Student: The target is the transmembrane NikM subunit of a nickel transport complex from Cytophagales.

Target sequence: MKKTIASLLFLFLPLLTQAHSYWLELKGSGKVGELMTVQCYFGELENGLREKADKLAGIKAFTASVLLPDGSTQPLTLAPVENCYQAPFTPGMAGTYQVLLVNDTRAVQDWTSHKMGIVRPREYLRAVCQVGGGSLSAKPVYYLDVTPQTRLAAGQPATLLVTKDGAAYANAPLKLTTPDGKQTKQTTDANGRLTLTPTGAGQYVVDVDFMDKIPGQYQGKAYQAVRNKTALTMVVN

Starting minibinder: MRNLSPAELAFTLSLMMSALYNSKGENAERIFRAILDFLDRAEEAARRAEGVSERDRAMQKWIFEKFRGDLARYEEKRRRERR

Folding the sequences together gives this model.
Amino acid sequence: MKKTIASLLFLFLPLLTQAHSYWLELKGSGKVGELMTVQCYFGELENGLREKADKLAGIKAFTASVLLPDGSTQPLTLAPVENCYQAPFTPGMAGTYQVLLVNDTRAVQDWTSHKMGIVRPREYLRAVCQVGGGSLSAKPVYYLDVTPQTRLAAGQPATLLVTKDGAAYANAPLKLTTPDGKQTKQTTDANGRLTLTPTGAGQYVVDVDFMDKIPGQYQGKAYQAVRNKTALTMVVN
Amino acid sequence: MRNLSPAELAFTLSLMMSALYNSKGENAERIFRAILDFLDRAEEAARRAEGVSERDRAMQKWIFEKFRGDLARYEEKRRRERR
Repeated sequence: MKKTIASLLFLFLPLLTQAHSYWLELKGSGKVGELMTVQCYFGELENGLREKADKLAGIKAFTASVLLPDGSTQPLTLAPVENCYQAPFTPGMAGTYQVLLVNDTRAVQDWTSHKMGIVRPREYLRAVCQVGGGSLSAKPVYYLDVTPQTRLAAGQPATLLVTKDGAAYANAPLKLTTPDGKQTKQTTDANGRLTLTPTGAGQYVVDVDFMDKIPGQYQGKAYQAVRNKTALTMVVN
Repeated sequence: MRNLSPAELAFTLSLMMSALYNSKGENAERIFRAILDFLDRAEEAARRAEGVSERDRAMQKWIFEKFRGDLARYEEKRRRERR
């Protein structure tokens, strides 16, 4: 009975597959004055599955912006192409650029068929690149967040900080996907930090998922927990 | 102006907005007005176009609303900075 219901809902509710997620890719030379393009995908990064057109409308629910090196923000509007939503922007100054997408207004979901219960989902995406060199500067802004603390270069150790509710998230389980699509599980240390050494150029994605089992109400619907998902895309040149 | 697809609209407007954000003074004023003129012309072209799917029309409208909102917020921010 439960498997039959889950199978039918799976065909009807593609956004509830256990493996599907949103992530960012950020393309461009990293030079001041040269175009960059952010792309938001939906699918299974580790399996090379990128959903197309009619399954991407959920990306519109994200509020998107670029956080500039001077701390100011610029809005972005991502629009669909064949297999993602994307937006160009042109960096006007050197330093750390961060693309930020947030969806914290999604309606309460009944995911009991996926053994998650009645949930309020919150999703946070970040892509980080360095433009024109300079020091890396990234600070947490989301309830659940992952931020690089050191420069991102192949062969160089990089330190990441995972935060939850403004504090270091110690012993946090996370998933790292390398540019070749391989995914590994890792855990932050007592200070909420993880050190990794990228082996080559490309985009590295770190996912953290936190189910906060505090019941509440949102938009007139009761929920049993808040599911927070965050993904950091690190551009390594 | 021909009717632009949602992707063409968003791409062009994003480049123009980026140019606006990277500009100051009289040049920013000229770019701001050029973006408004582009929006007016692009909306008229979209209104006149035939054979456009309901999905594309909805996406075009969504893009127009988003970028007009961005321009309004830009102008309000710039006005406050002059105070």

Tutor: Every structure and binding effect we discuss is computed, not measured.

Student: The binder's Phe11 rests against the target's Leu35 and Pro88. Does F11R cost us anything in predicted binding?

Tutor: Yes, much of the predicted binding is lost, and no reliable pose emerges. Arginine probably puts a charge where these nonpolar residues favor an oily partner. The start remains the working design, which changes only when a variant beats it.

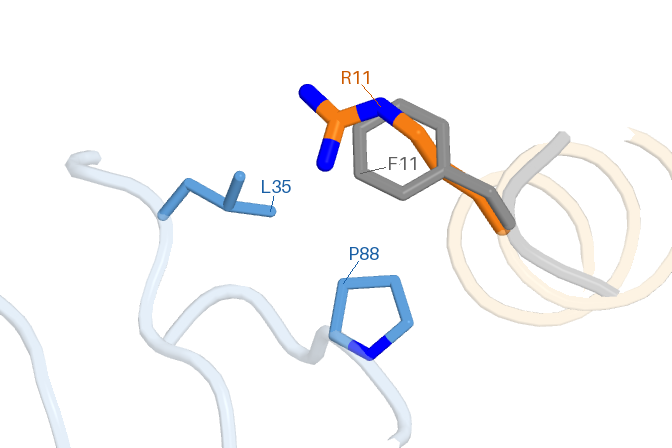
F11R near the target's Leu35 and Pro88, with the old side chain gray, the new one orange and target residues blue. Each close-up shows one of several predicted models, with close polar atoms joined by dashes; the text counts only contacts that most of the models share.

Student: The binder's Leu15 also touches target Pro88. How would binding shift with L15F?

Tutor: It is predicted to weaken. Phe15 meets target Leu35 instead, and binder Arg55 loses its hold on target Ala53. The larger ring may nudge the binder out of place.

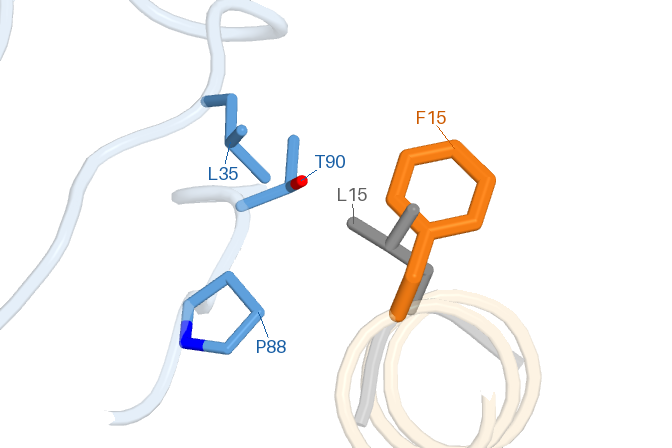
L15F beside the target's Leu35, Pro88 and Thr90.

Student: Binder Ser14 contacts target Pro88, and binder Tyr21 lies against target Gln74 and Pro75. The binder's Pro6 has no steady partner, while its Asp70 grazes target Pro75 and Thr77. Would P6Y, S14F, Y21D and D70L together be expected to weaken binding?

Tutor: Yes, predicted binding is far weaker, with no dependable placement. Crowding at 14 or losing the ring at 21 could be responsible, but the swaps cannot be separated.

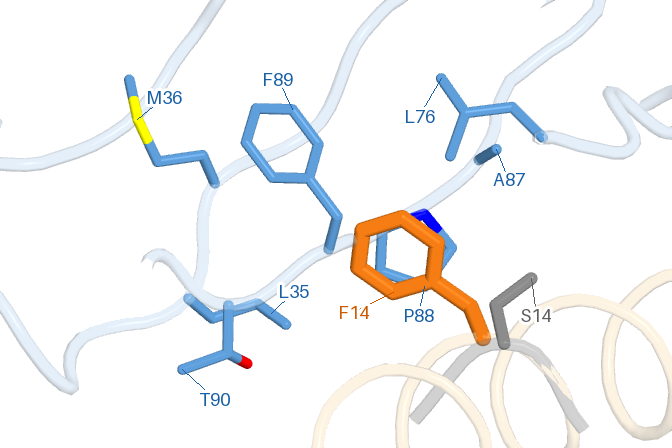
S14F, overlaid on the earlier pose, near target Leu76, Pro88 and Phe89.

Student: Binder Ser18, a helical turn beyond Ser14, hydrogen-bonds to the target backbone at Thr90. Would S14D with S18T make the binder better?

Tutor: Probably not; it looks much worse, and its docking is uncertain. A partly buried charge at 14 or an extra methyl at 18 might fit poorly so close to the target.

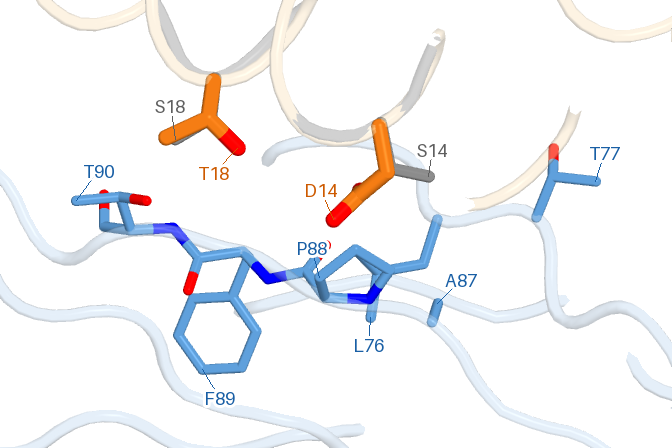
S14D and S18T, overlaid on the earlier pose, near target Thr77, Pro88 and Thr90.

Student: Binder Asn22 also bonds to that Thr90 backbone, whereas binder Asp70 makes only glancing contact. Is N22D with D70N tolerated without loss of modelled affinity?

Tutor: No, predicted affinity is lost. Asp22 gives up the bond and only brushes target Gln74, while Asn70 stays peripheral. Binder Trp62 gains target Leu78, but binder Arg55 leaves target Ala53. Plausibly the trouble is that aspartate cannot donate a hydrogen bond as asparagine does.

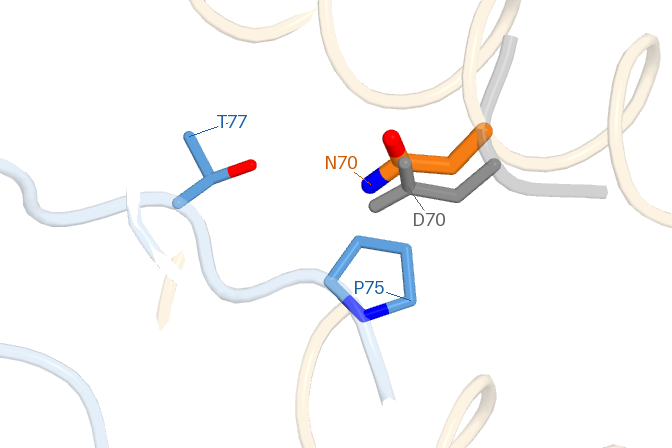
D70N beside the target's Pro75 and Thr77.

Student: The binder's Arg55 bonds to the backbone of target Ala53, and its Ile63 skims target Ala79. Which direction does computed affinity move with R55G and I63S, plus L15V and Y21F at the contacts with target Pro88 and Pro75?

Tutor: Sharply downward in the prediction, leaving no trustworthy pose. All four side chains shrink, so several small losses may add up.

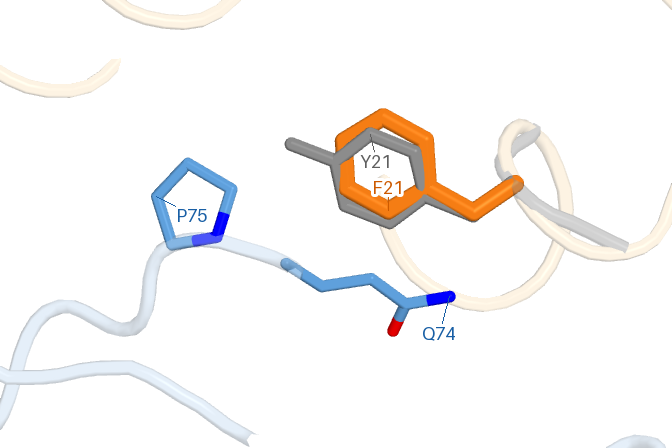
Y21F, overlaid on the earlier pose, beside target Gln74 and Pro75.

Student: Does Y21E with R55W cost us anything, given the old contacts with the target's Gln74, Pro75 and Ala53?

Tutor: Yes, a great deal of modelled binding. No convincing complex forms. Glutamate may replace tyrosine's flat surface poorly, though the bulky tryptophan could also contribute.

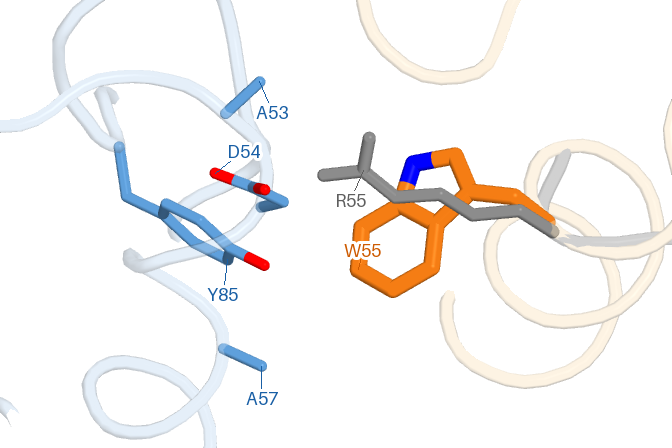
R55W, overlaid on the earlier pose, near target Ala53, Asp54 and Tyr85.

Student: How would binding shift if the binder took on F11W and L15I, where both old residues touch target Pro88?

Tutor: It is expected to strengthen, and this becomes the working design. Trp11 keeps the target's Leu35 and Pro88 and reaches its Thr37 and Gln86, while Ile15 settles against Leu35. The broader ring may help, but neither swap is tested alone.

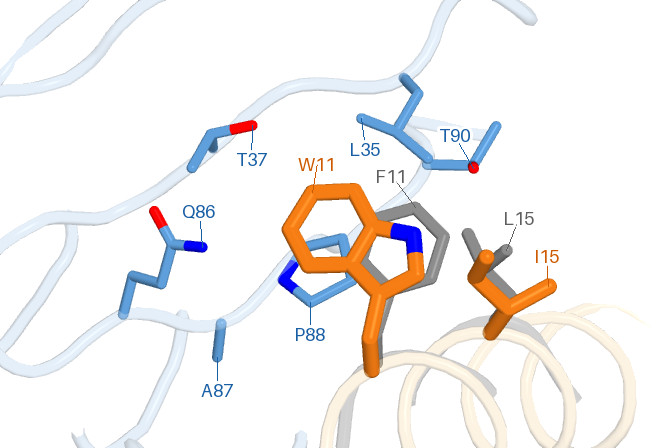
F11W and L15I among target Leu35, Thr37, Gln86 and Pro88.

Student: Binder Trp62 leans on target Lys60 and Thr77, and binder Phe67 shares Thr77. Would the design be expected to bind less well with W62D and F67L, plus W11V and Y21T replacing the first helix's contacting rings?

Tutor: Yes, it is predicted to bind much less well. The binder sits differently: Val11 just reaches target Ala222, and the other three have no lasting contact. Removing four aromatic rings probably leaves too little to hold the original arrangement.

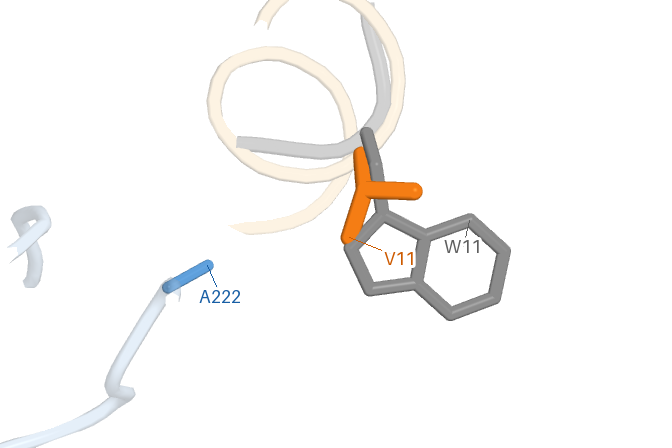
W11V near target Ala222, with the earlier binder overlaid on the variant's pose.

Student: Would W62L alone, changing the contact with target Lys60 and Thr77, make the binder better?

Tutor: Probably not; it looks far worse. Leu62 finds no steady partner. Being hydrophobic seems insufficient here, and tryptophan's reach and broad face probably matter.

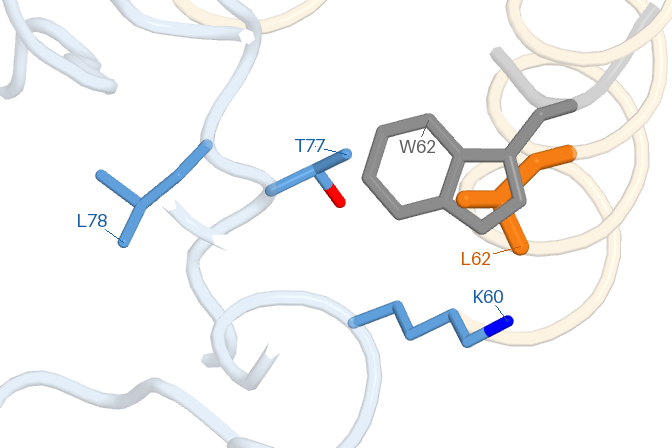
W62L near the target's Lys60, Thr77 and Leu78.

Student: In the working design, Ile15 meets target Leu35, Tyr21 target Gln74 and Pro75, and Phe67 target Thr77, while Arg55 grazes target Asp54. Are I15L, Y21E, R55K and F67I tolerated together?

Tutor: No, computed affinity falls steeply, and the pose is unresolved. Every variant lacking Tyr21 so far fares badly, which suggests it matters, although other swaps always accompany its loss.

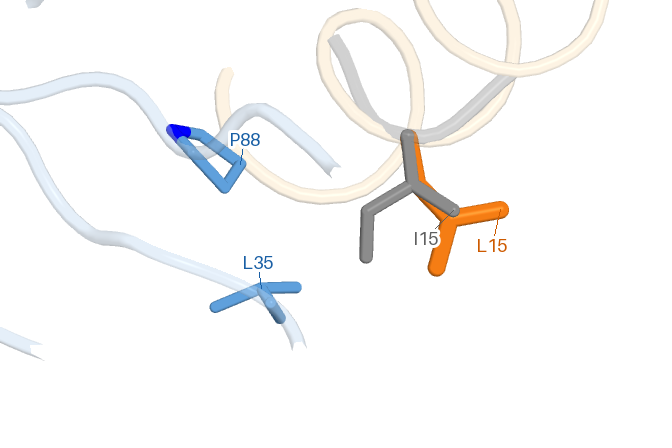
I15L, overlaid on the earlier pose, beside target Leu35 and Pro88.

Student: Binder Ala7 lightly brushes target Pro80 and Val81, and binder Ser14 still sits against target Pro88. Which direction does modelled affinity move with A7E and S14Y?

Tutor: Far downward, by prediction, with no clear docking. As with phenylalanine earlier, a ring at 14 may be too big, though Glu7 could share the blame.

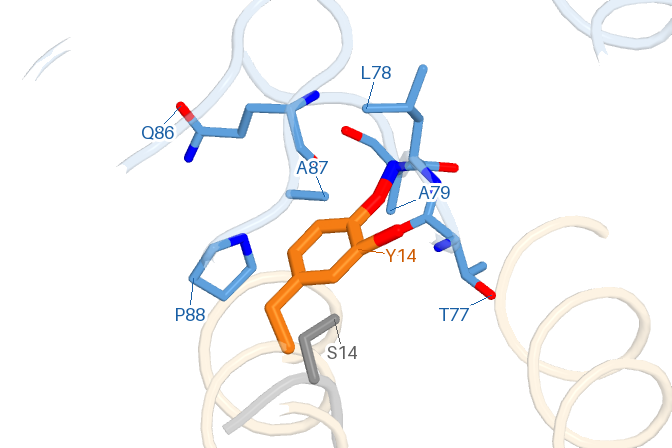
S14Y among target Thr77, Leu78, Ala79 and Pro88.

Student: Does F67Y, at the contact with target Thr77, cost us anything?

Tutor: No, it gains predicted binding and joins the working design. Tyr67 still rests on Thr77. Elsewhere, binder Met17 meets target Pro75, binder Ser18 hydrogen-bonds to target Gln74, and binder Tyr21 reaches target Leu68. The added hydroxyl has no evident bonding partner, so the benefit may come from subtle reseating.

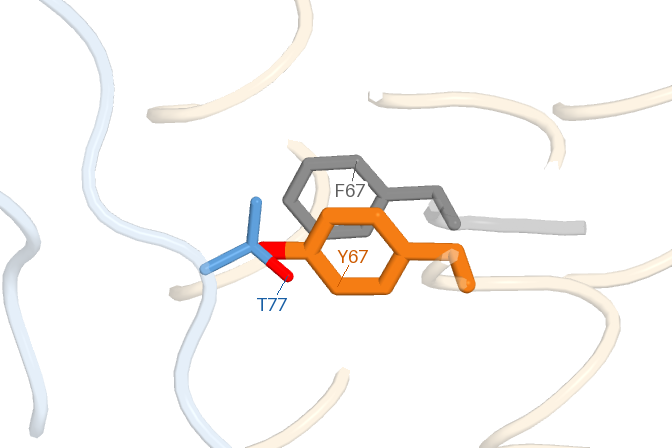
F67Y beside the target's Thr77.

Student: Binder Ser18 now touches the target's Gln74, Phe89 and Thr90, and binder Asn22 bonds to the target backbone at Thr90 and Gly92. How would binding shift with S18Y and N22T?

Tutor: It is predicted to weaken greatly, and no credible pose remains. Tyrosine may crowd the serine's niche, and threonine may be too short to make asparagine's bonds.

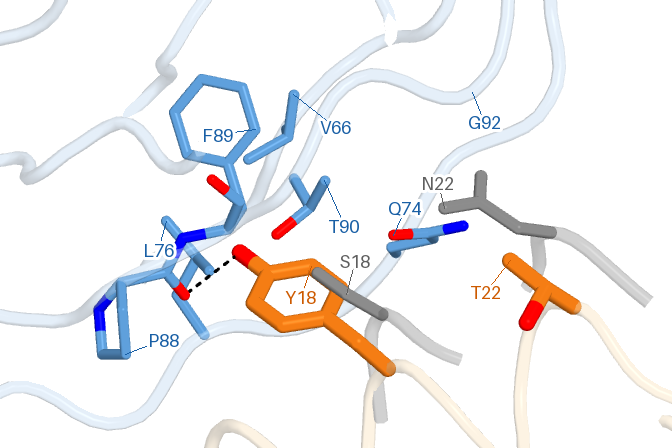
S18Y and N22T near target Gln74, Phe89, Thr90 and Gly92.

Student: The binder's Trp11, Ser14 and Ile15 cover the patch around target Leu35 and Pro88, and its Tyr67 touches target Thr77. Would a variant with W11F, S14N, I15L and Y67V be expected to bind less well than the working design?

Tutor: No; predicted binding improves, and all four enter the working design. Phe11 and Leu15 each contact Leu35 and Pro88. Asn14 nestles against Pro88 and Thr77, hydrogen-bonding to the latter's backbone. Val67 scarcely reaches Thr77, but binder Ile63 now rests there, and binder Lys66 bonds to Thr77 and the backbone of target Leu76. Asparagine may add reach without bulk or charge, while valine may let its neighbors approach.

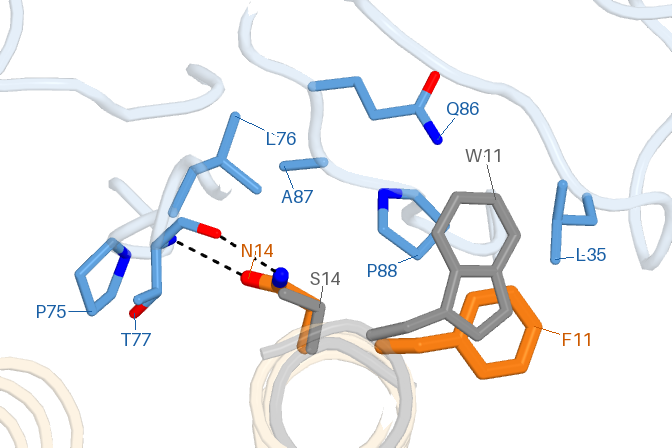
S14N and W11F among target Leu35, Thr77 and Pro88.

Student: Binder Asn22 keeps its backbone bonds and lies against target Gly92, while binder Met59 contacts target Lys60 and Pro80. Would N22Q with M59R make the binder better?

Tutor: Probably not; it looks worse. Gln22 keeps the bonds but loses the snug fit on Gly92. Arg59 keeps Pro80, leaves Lys60 and, like binder Arg55, forms a salt bridge with target Asp54. The binder's Ser18 and Tyr21 lose packing against target Thr90 and Leu68, respectively. The new charge pairs apparently fail to repay the looser fit.

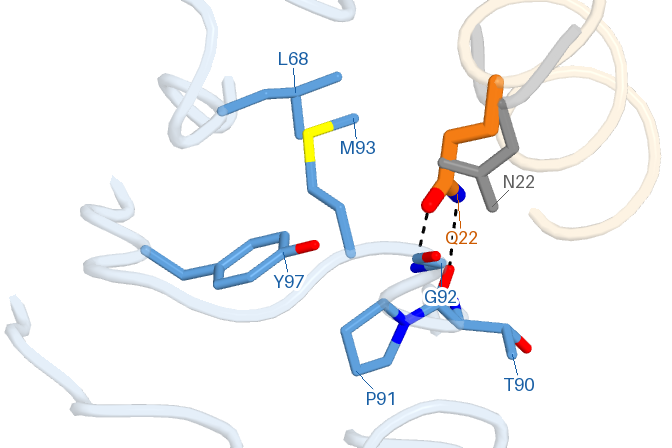
N22Q near target Thr90, Pro91 and Gly92.

Student: Which design comes out best?

Tutor: The working design that took on W11F, S14N, I15L and Y67V: MRNLSPAELAFTLNLMMSALYNSKGENAERIFRAILDFLDRAEEAARRAEGVSERDRAMQKWIFEKVRGDLARYEEKRRRERR

Positions 11 and 15 are back to their starting residues, so it differs from the start only by S14N and F67V. Together these give far better predicted binding, though their separate shares are unknown.

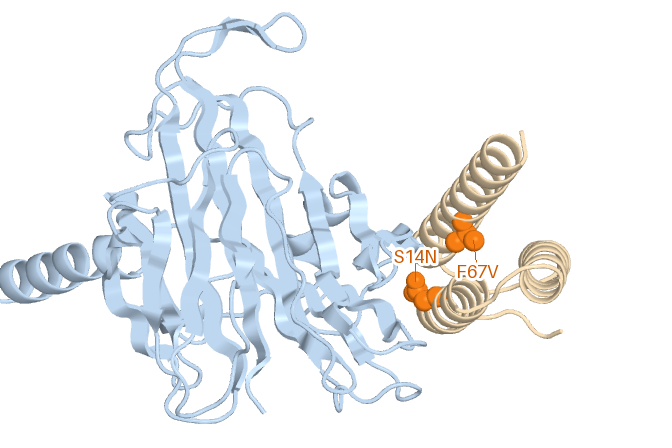
The final complex, with the target pale blue, the binder pale orange and the side chains changed by S14N and F67V as orange spheres.

Student: What does this target want from a binder?

Tutor: On the binder's first helix, the predictions favor an aromatic residue at 11 and leucine or isoleucine at 15, covering target Leu35 and Pro88. They favor compact, neutral hydrogen bonders at 14, 18 and 22: asparagine, serine and asparagine, reaching the target backbone at Thr77, Thr90 and Gly92. Binder Tyr21 seems worth keeping against target Leu68, Gln74 and Pro75.

On the third helix, they favor Trp62 across target Lys60 and Thr77, supported by the binder's Met59, Ile63 and Lys66. Position 67 need not be aromatic, since valine serves alongside Asn14.

They disfavor arginine at 11, phenylalanine at 15 and leucine at 62. Less certainly, because those swaps come in groups, they discourage rings at 14 or 18, acids at 14, 21 or 22, and trading close packing for salt bridges.